Interviewer: The target is a VOC family protein from Intestinimonas.

Target sequence: MPIKKVNHIAIAVKDMDEAISFYRDILRLPYRGTQIVEAAGCKAAFFVCGDLEIELVQGIKDFAAVNRFIEKRGEGLYHIAYEVDDLEQDMRYFHSIGVGLRNPEPRPGANHTLVNYIDAEAGHGVISELVQKTAQ

Starting minibinder sequence: DLERRIRYLEFAVDQAQIKLRRYRRRMARAERNPNAPRNPPSDITPEELVAFVLEHGEFDEDYEFDEEGYQALIALAQRLAAQARAELAAAQ

Here is the predicted structure of the unmutated complex.
Amino acid sequence: MPIKKVNHIAIAVKDMDEAISFYRDILRLPYRGTQIVEAAGCKAAFFVCGDLEIELVQGIKDFAAVNRFIEKRGEGLYHIAYEVDDLEQDMRYFHSIGVGLRNPEPRPGANHTLVNYIDAEAGHGVISELVQKTAQ
Amino acid sequence: DLERRIRYLEFAVDQAQIKLRRYRRRMARAERNPNAPRNPPSDITPEELVAFVLEHGEFDEDYEFDEEGYQALIALAQRLAAQARAELAAAQ
Repeated sequence: MPIKKVNHIAIAVKDMDEAISFYRDILRLPYRGTQIVEAAGCKAAFFVCGDLEIELVQGIKDFAAVNRFIEKRGEGLYHIAYEVDDLEQDMRYFHSIGVGLRNPEPRPGANHTLVNYIDAEAGHGVISELVQKTAQ
Repeated sequence: DLERRIRYLEFAVDQAQIKLRRYRRRMARAERNPNAPRNPPSDITPEELVAFVLEHGEFDEDYEFDEEGYQALIALAQRLAAQARAELAAAQ
């Protein structure tokens, strides 16, 4: 299935409260709150920016992938998330052409979604998230 | 459960094979261009990465191995998957 649109752009941050202050108070983007994403071991803060959102991601468990990202690369652009209609179908396609995926099956994301990730090497240095909205 | 364990181990094999093919391409490019950048191996062992995949369902791109490390990872995950399949068959 073709990618429909960019759903969000994620920023890896070390200090969520400090980062929220920048996006909420300096850039004055509408803040939509912070959620715990247990499957990823992180918390995520969302801001509205036109038809997409800005997501701030901070690890809260030792296993969180964002912790290793920050350790190797520092804070910064973490991933771009593309909205898809059928994540499992797209995962089969990527597997068939040898593109690496982070998870063996769709994982719960924020805001009633299922997600998986294409590694940065395939994306020329940018992690690509595939996000499917679920019926709510 | 044994079916999930098999699925996760086979996933680890698939991802490690993809990474090994990429590693080999990088090494081939480095031989042609000695100034090409290189990624150092991670400190994690193949055993630890397999355990991580089984516990968290995640093959993290930031873990890197050399040729021997990827081969050891693949062999380990394949052996554990074969064992789990035998256990599942015996239970049915």

Designer: Every structure and binding outcome discussed here is computed rather than measured.

Interviewer: What do the binder mutations Q15Y, F52Y and D60Q do together?

Designer: Predicted affinity falls sharply. In helix 1, Y15 trades a hydrogen bond to the target's L101 backbone for one to its D119. In helix 2, Y52 still rests against target F63 and adds a hydrogen bond to its backbone. In the following loop, Q60 loses the salt bridge to target R68. The lost bonds may outweigh the new ones, but no single mutation can be blamed.

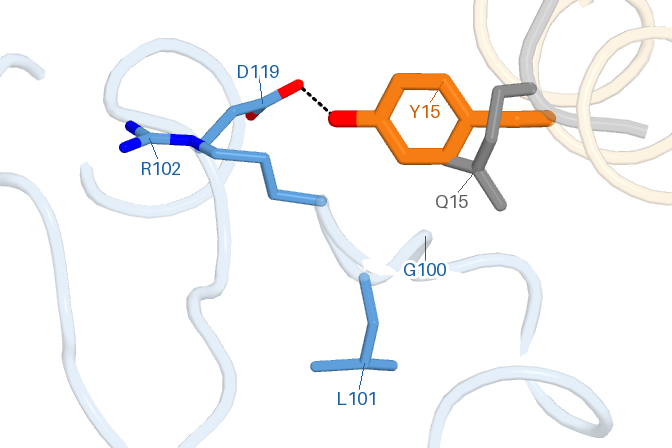
Q15Y near target L101 and D119, with the old side chain gray, the new one orange and target residues blue. Dashes in these pictures mark polar contacts in a single prediction; a bond that most other predictions lack is treated as absent in the text.

Interviewer: What about F59K, in that loop?

Designer: It is computed to be strongly unfavorable. F59 makes a backbone-to-backbone hydrogen bond with target R102, while the variant cannot be placed reliably. Lysine could make the same bond, so the aromatic side chain probably matters too.

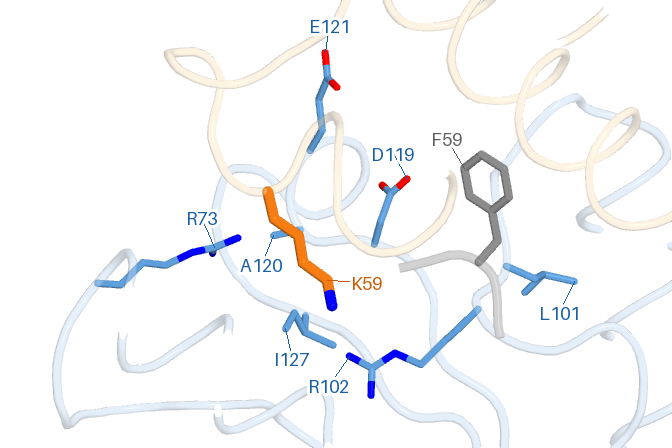
F59K overlaid on the earlier pose, near target R73, R102 and I127.

Interviewer: And H56Y, at the end of helix 2?

Designer: That is expected to reduce affinity greatly. H56 lies against target F63, and its backbone hydrogen-bonds to target R107. With tyrosine, no dependable binding arrangement emerges, perhaps because the larger ring does not fit.

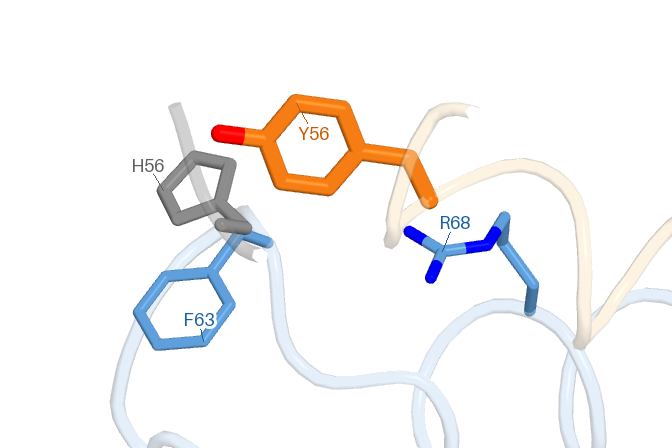
H56Y overlaid on the earlier pose, beside target F63 and R68.

Interviewer: How does the neighboring G57E fare?

Designer: Predicted affinity drops steeply. This loop glycine hydrogen-bonds through its backbone to target N103 and R107, and the variant's placement is uncertain. A side chain may crowd the site or resist the required backbone bend.

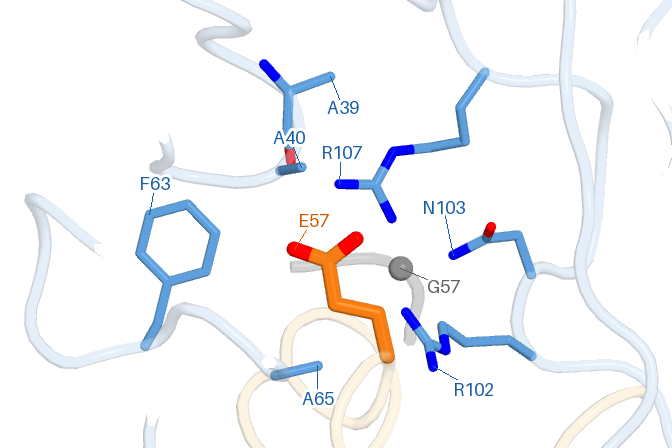
G57E overlaid on the earlier pose, near target N103 and R107.

Interviewer: What does D14L do in helix 1?

Designer: Predicted affinity is essentially unchanged. A hydrogen bond to target H95 gives way to packing against it, apparently an even trade. The starting design remains the parent sequence.

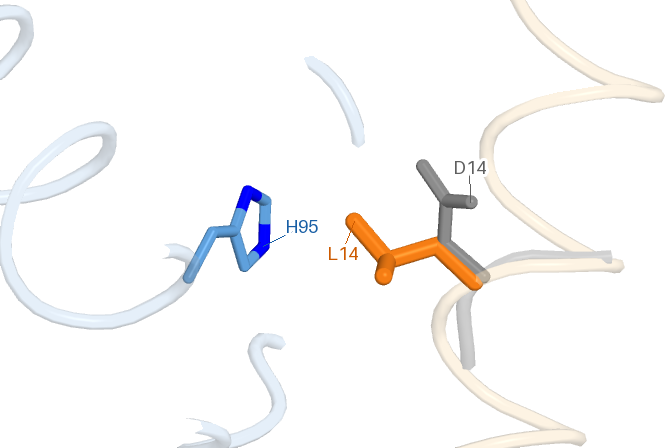
D14L beside target H95.

Interviewer: And F11L, a turn away?

Designer: The mutation is computed to be highly unfavorable. F11 spreads across the target's L101, R102, N103 and P104, while the leucine variant finds no convincing fit. That stretch seems to need a broad, flat ring.

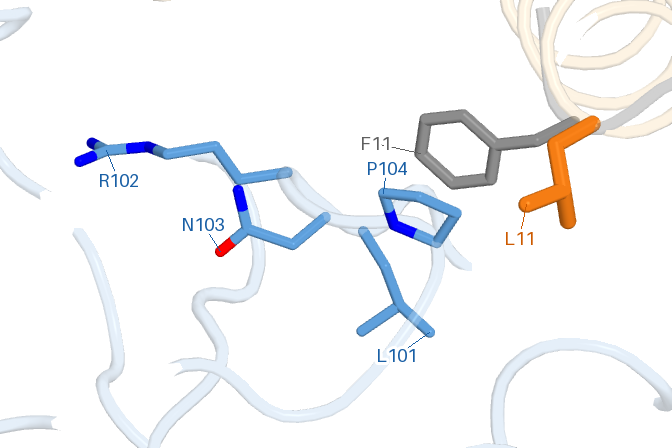
F11L overlaid on the earlier pose, against target L101 through P104.

Interviewer: What if F11Y is paired with D14L?

Designer: Predicted affinity falls a long way. L14 again touches target H95, and Y11 hydrogen-bonds to H95 and the target's L101 backbone but loses contact with its R102. Binder H56 and G57 each lose a backbone hydrogen bond. Since D14L alone is neutral, tyrosine's hydroxyl is the likely cause, possibly by shifting the ring.

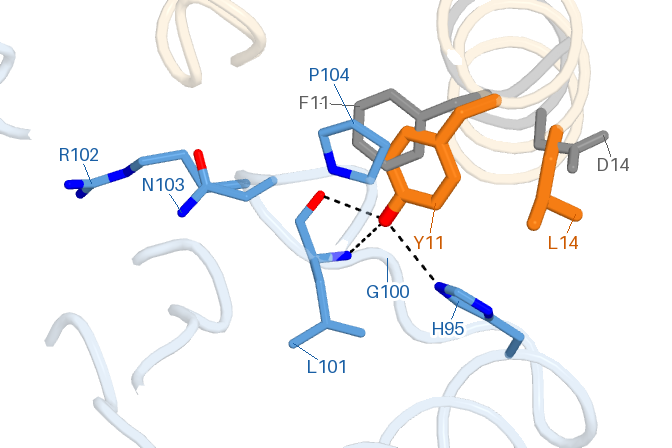
F11Y and D14L near target H95, L101 and P104.

Interviewer: How about K19R with D62E?

Designer: This step is expected to enhance affinity, and both mutations enter the parent sequence. In helix 1, K19 has no stable partner, whereas R19 forms a salt bridge with target D119. In the loop, the longer E62 keeps its contacts with target K72 and R73 and also reaches target R68 and F69. Either change could account for the gain.

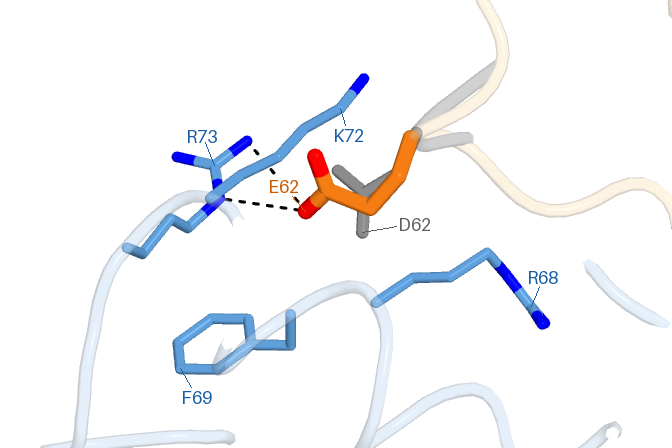
D62E among target R68, F69, K72 and R73.

Interviewer: What follows from R7K, early in helix 1?

Designer: Predicted affinity holds steady, and R7 stays. Both positive side chains form a salt bridge with target E105, which probably makes them interchangeable.

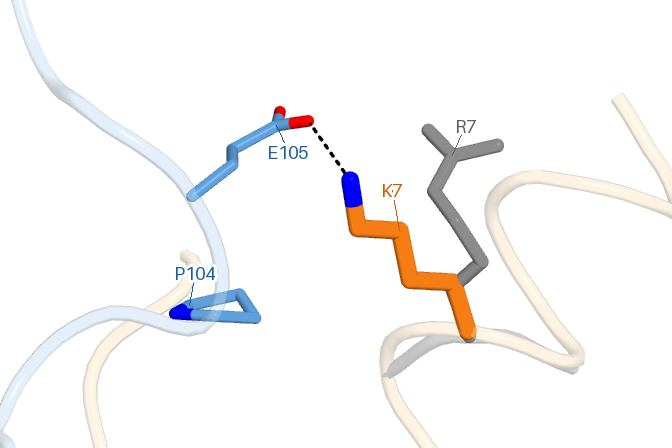
R7K near target P104 and E105.

Interviewer: And E58Q, in the loop?

Designer: Predicted affinity rises, so Q58 joins the parent sequence. It gives up a salt bridge with target R68, stays against target R102 and hydrogen-bonds to the target's F63 backbone. An amide can donate a hydrogen bond where a carboxylate cannot, which may explain the gain. Binder E61 also picks up a salt bridge with R102.

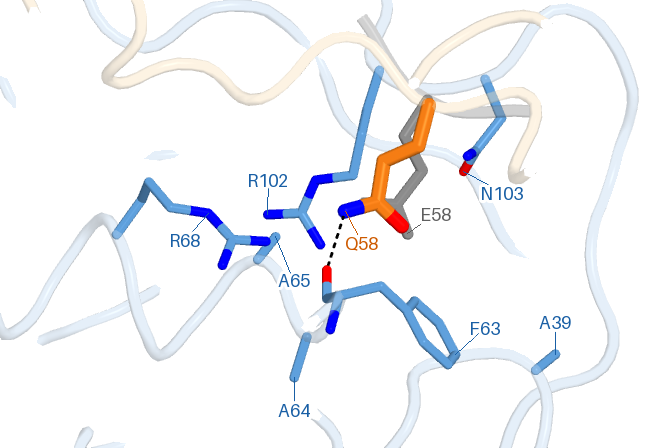
E58Q near target F63, R68 and R102.

Interviewer: What does R7Y do?

Designer: It is computed to be about neutral and is not kept. The salt bridge with target E105 goes, but tyrosine leans on target P104 and hydrogen-bonds to its backbone, which may compensate.

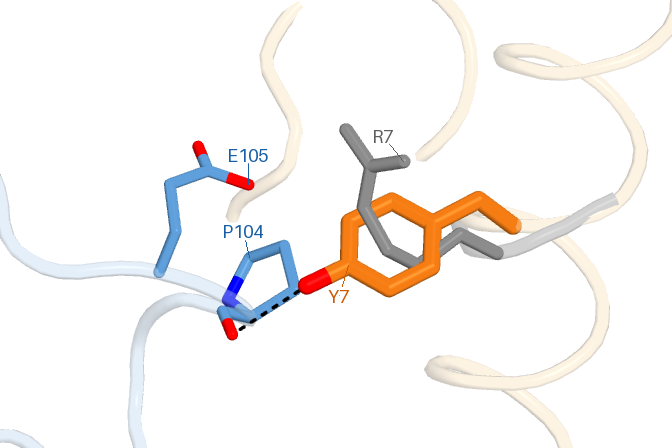
R7Y beside target P104 and E105.

Interviewer: And R7L?

Designer: Again, predicted affinity hardly moves, and R7 remains. Leucine only grazes target E105, so the original salt bridge appears dispensable.

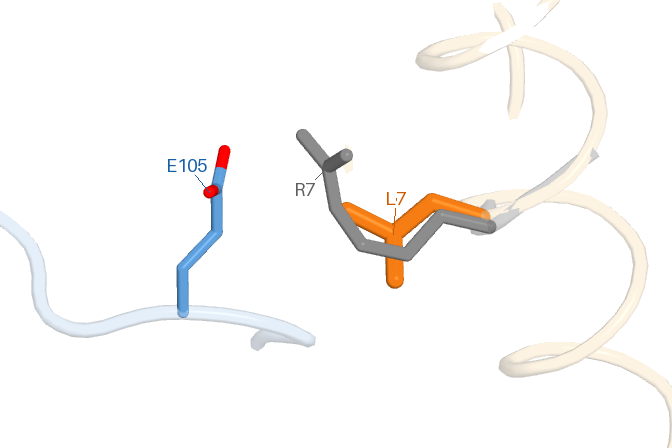
R7L near target E105.

Interviewer: What happens with G57S and E62D together?

Designer: They are expected to reduce affinity severely. In the parent sequence, G57 bonds to target N103 and R107, and E62 lies along the target helix bearing R68 and R73. The variant's position is too uncertain to assign contacts. Given G57E, I suspect the serine, though this step cannot separate the two.

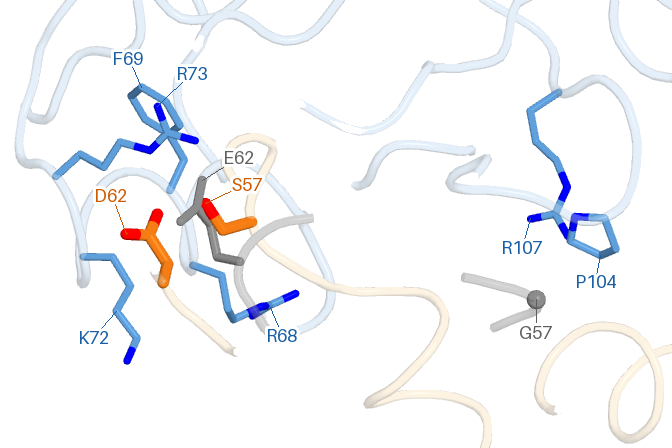
E62D and G57S overlaid on the earlier pose, near target R68, R73 and R107.

Interviewer: And E62D with P40E, in another loop?

Designer: Predicted affinity is about level, and neither is kept. Either residue at binder position 40 just brushes target K72. D62 loses target F69 but retains the salt bridge to target R73. This points further toward serine in the previous step and suggests that E62's extra length is not essential.

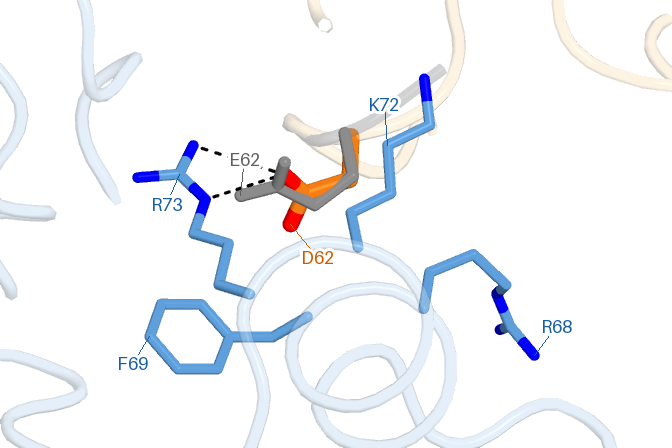
E62D among target R68, F69, K72 and R73.

Interviewer: How do I18T and Q58Y fare?

Designer: The pair is computed to be very unfavorable. In helix 1, the smaller T18 nearly loses touch with target G98 and G100. Y58 adds contacts with target A65 and R68, but the backbone bonds from binder H56 to target R107 and from binder G57 to target N103 disappear. Either lost helix packing or a displaced loop could be responsible.

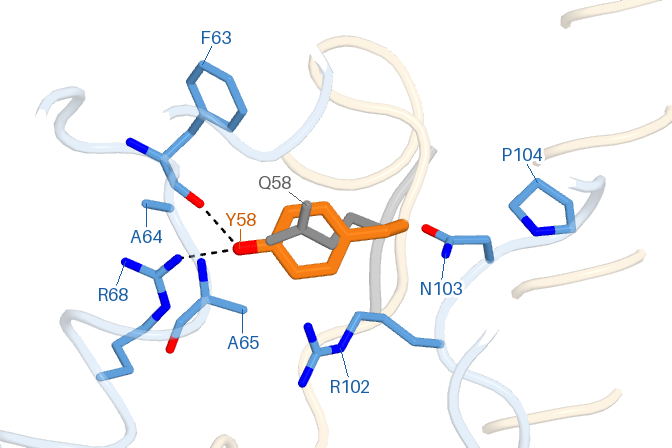
Q58Y near target F63, A65, R68 and R102.

Interviewer: What about G57Q?

Designer: Predicted affinity plunges. Glycine's bonds to target N103 and R107 give way to a complex that cannot be modelled with confidence. Glutamine is uncharged, so charge alone cannot explain the pattern here. Limited room or backbone geometry would fit all three replacements.

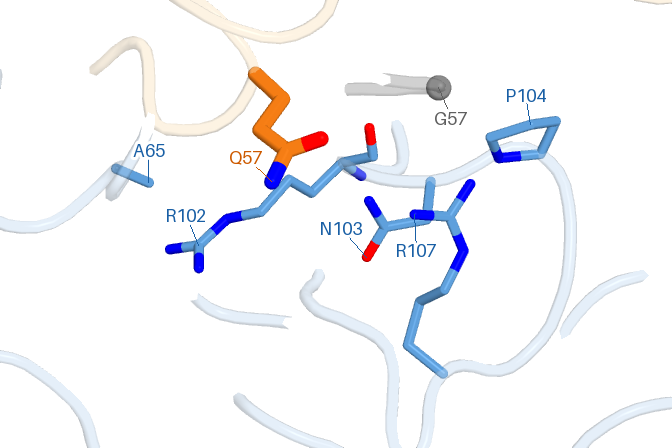
G57Q overlaid on the earlier pose, near target N103 and R107.

Interviewer: And R22N, N39H and P40E combined?

Designer: They are computed to be favorable, and all three enter the parent sequence. In helix 1, N22 loses salt bridges to target D119 and E121 but still touches E121, against which binder R26 now also packs. Loop residues H39 and E40 make no lasting contact with the target. The contacts do not clearly explain the gain.

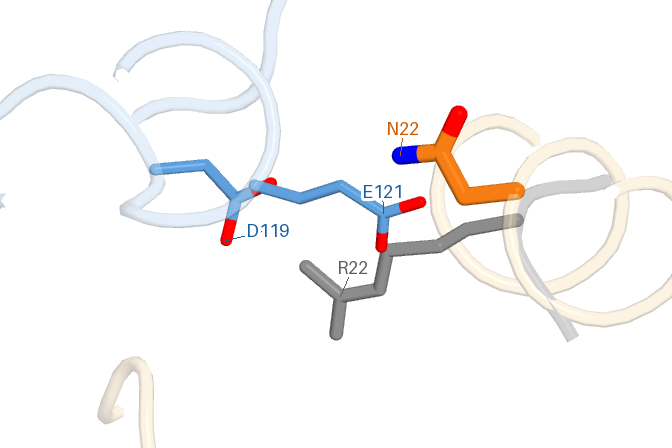
R22N beside target D119 and E121.

Interviewer: What do Y8N, F11N and F52L do?

Designer: They are expected to reduce affinity substantially. In helix 1, N8 loses tyrosine's hydrogen bonds to target E105 and R107 and scarcely reaches target P104. N11 swaps most of the ring's packing for hydrogen bonds to the target's L101 and R102 backbone, and L52 leaves target F63. Losing aromatic surface is a plausible cause, though the individual costs are unknown.

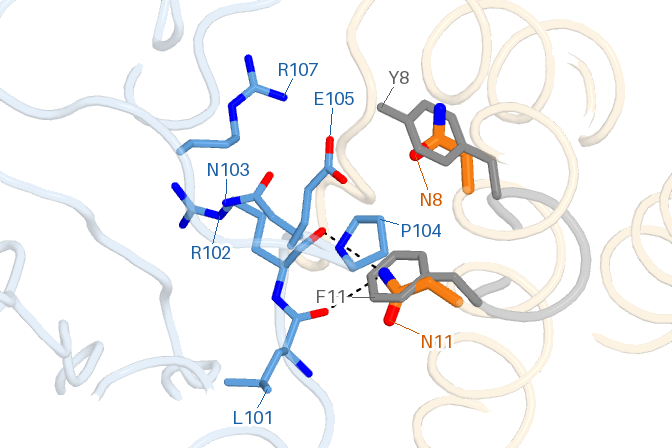
F11N and Y8N near target L101, R102, P104 and E105.

Interviewer: Which design comes out best?

Designer: The one carrying K19R, R22N, N39H, P40E, E58Q and D62E. Its predicted affinity is far above the starting design's, and its interface is modelled with confidence.

Final sequence: DLERRIRYLEFAVDQAQIRLRNYRRRMARAERNPNAPRHEPSDITPEELVAFVLEHGQFDEEYEFDEEGYQALIALAQRLAAQARAELAAAQ

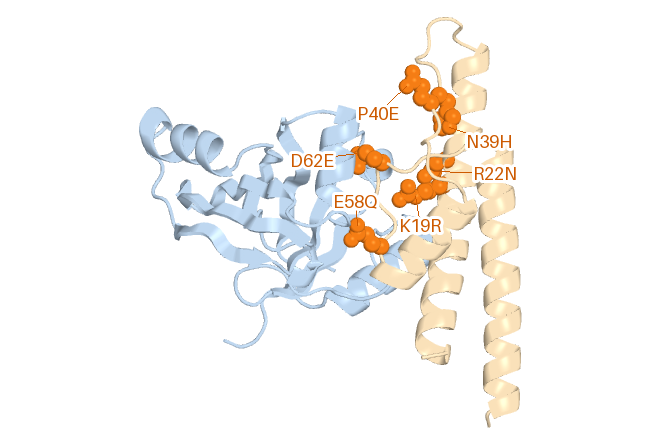
The final complex, with the target pale blue, the binder pale orange and side chains that differ from the start as orange spheres.

Interviewer: What does this target want from a binder?

Designer: The predictions favor gripping the target's L101 to R107 loop with phenylalanine at binder position 11 and backbone hydrogen bonds from H56, G57 and F59. Glutamine is preferred to glutamate at 58. Acidic binder residues at 60 to 62 meet target R68, R102 and R73. Binder Y8, Q15, I18 and F52 add packing and seem worth keeping, although they are changed only in combination.

Binder position 7 accepts positive, aromatic or aliphatic side chains, and 14 accepts aspartate or leucine. The predictions argue against replacing G57, against leucine or tyrosine at 11, and against tyrosine at 56 or lysine at 59. They also disfavor extra contacts that come at the expense of the backbone hydrogen bonds at 56 and 57.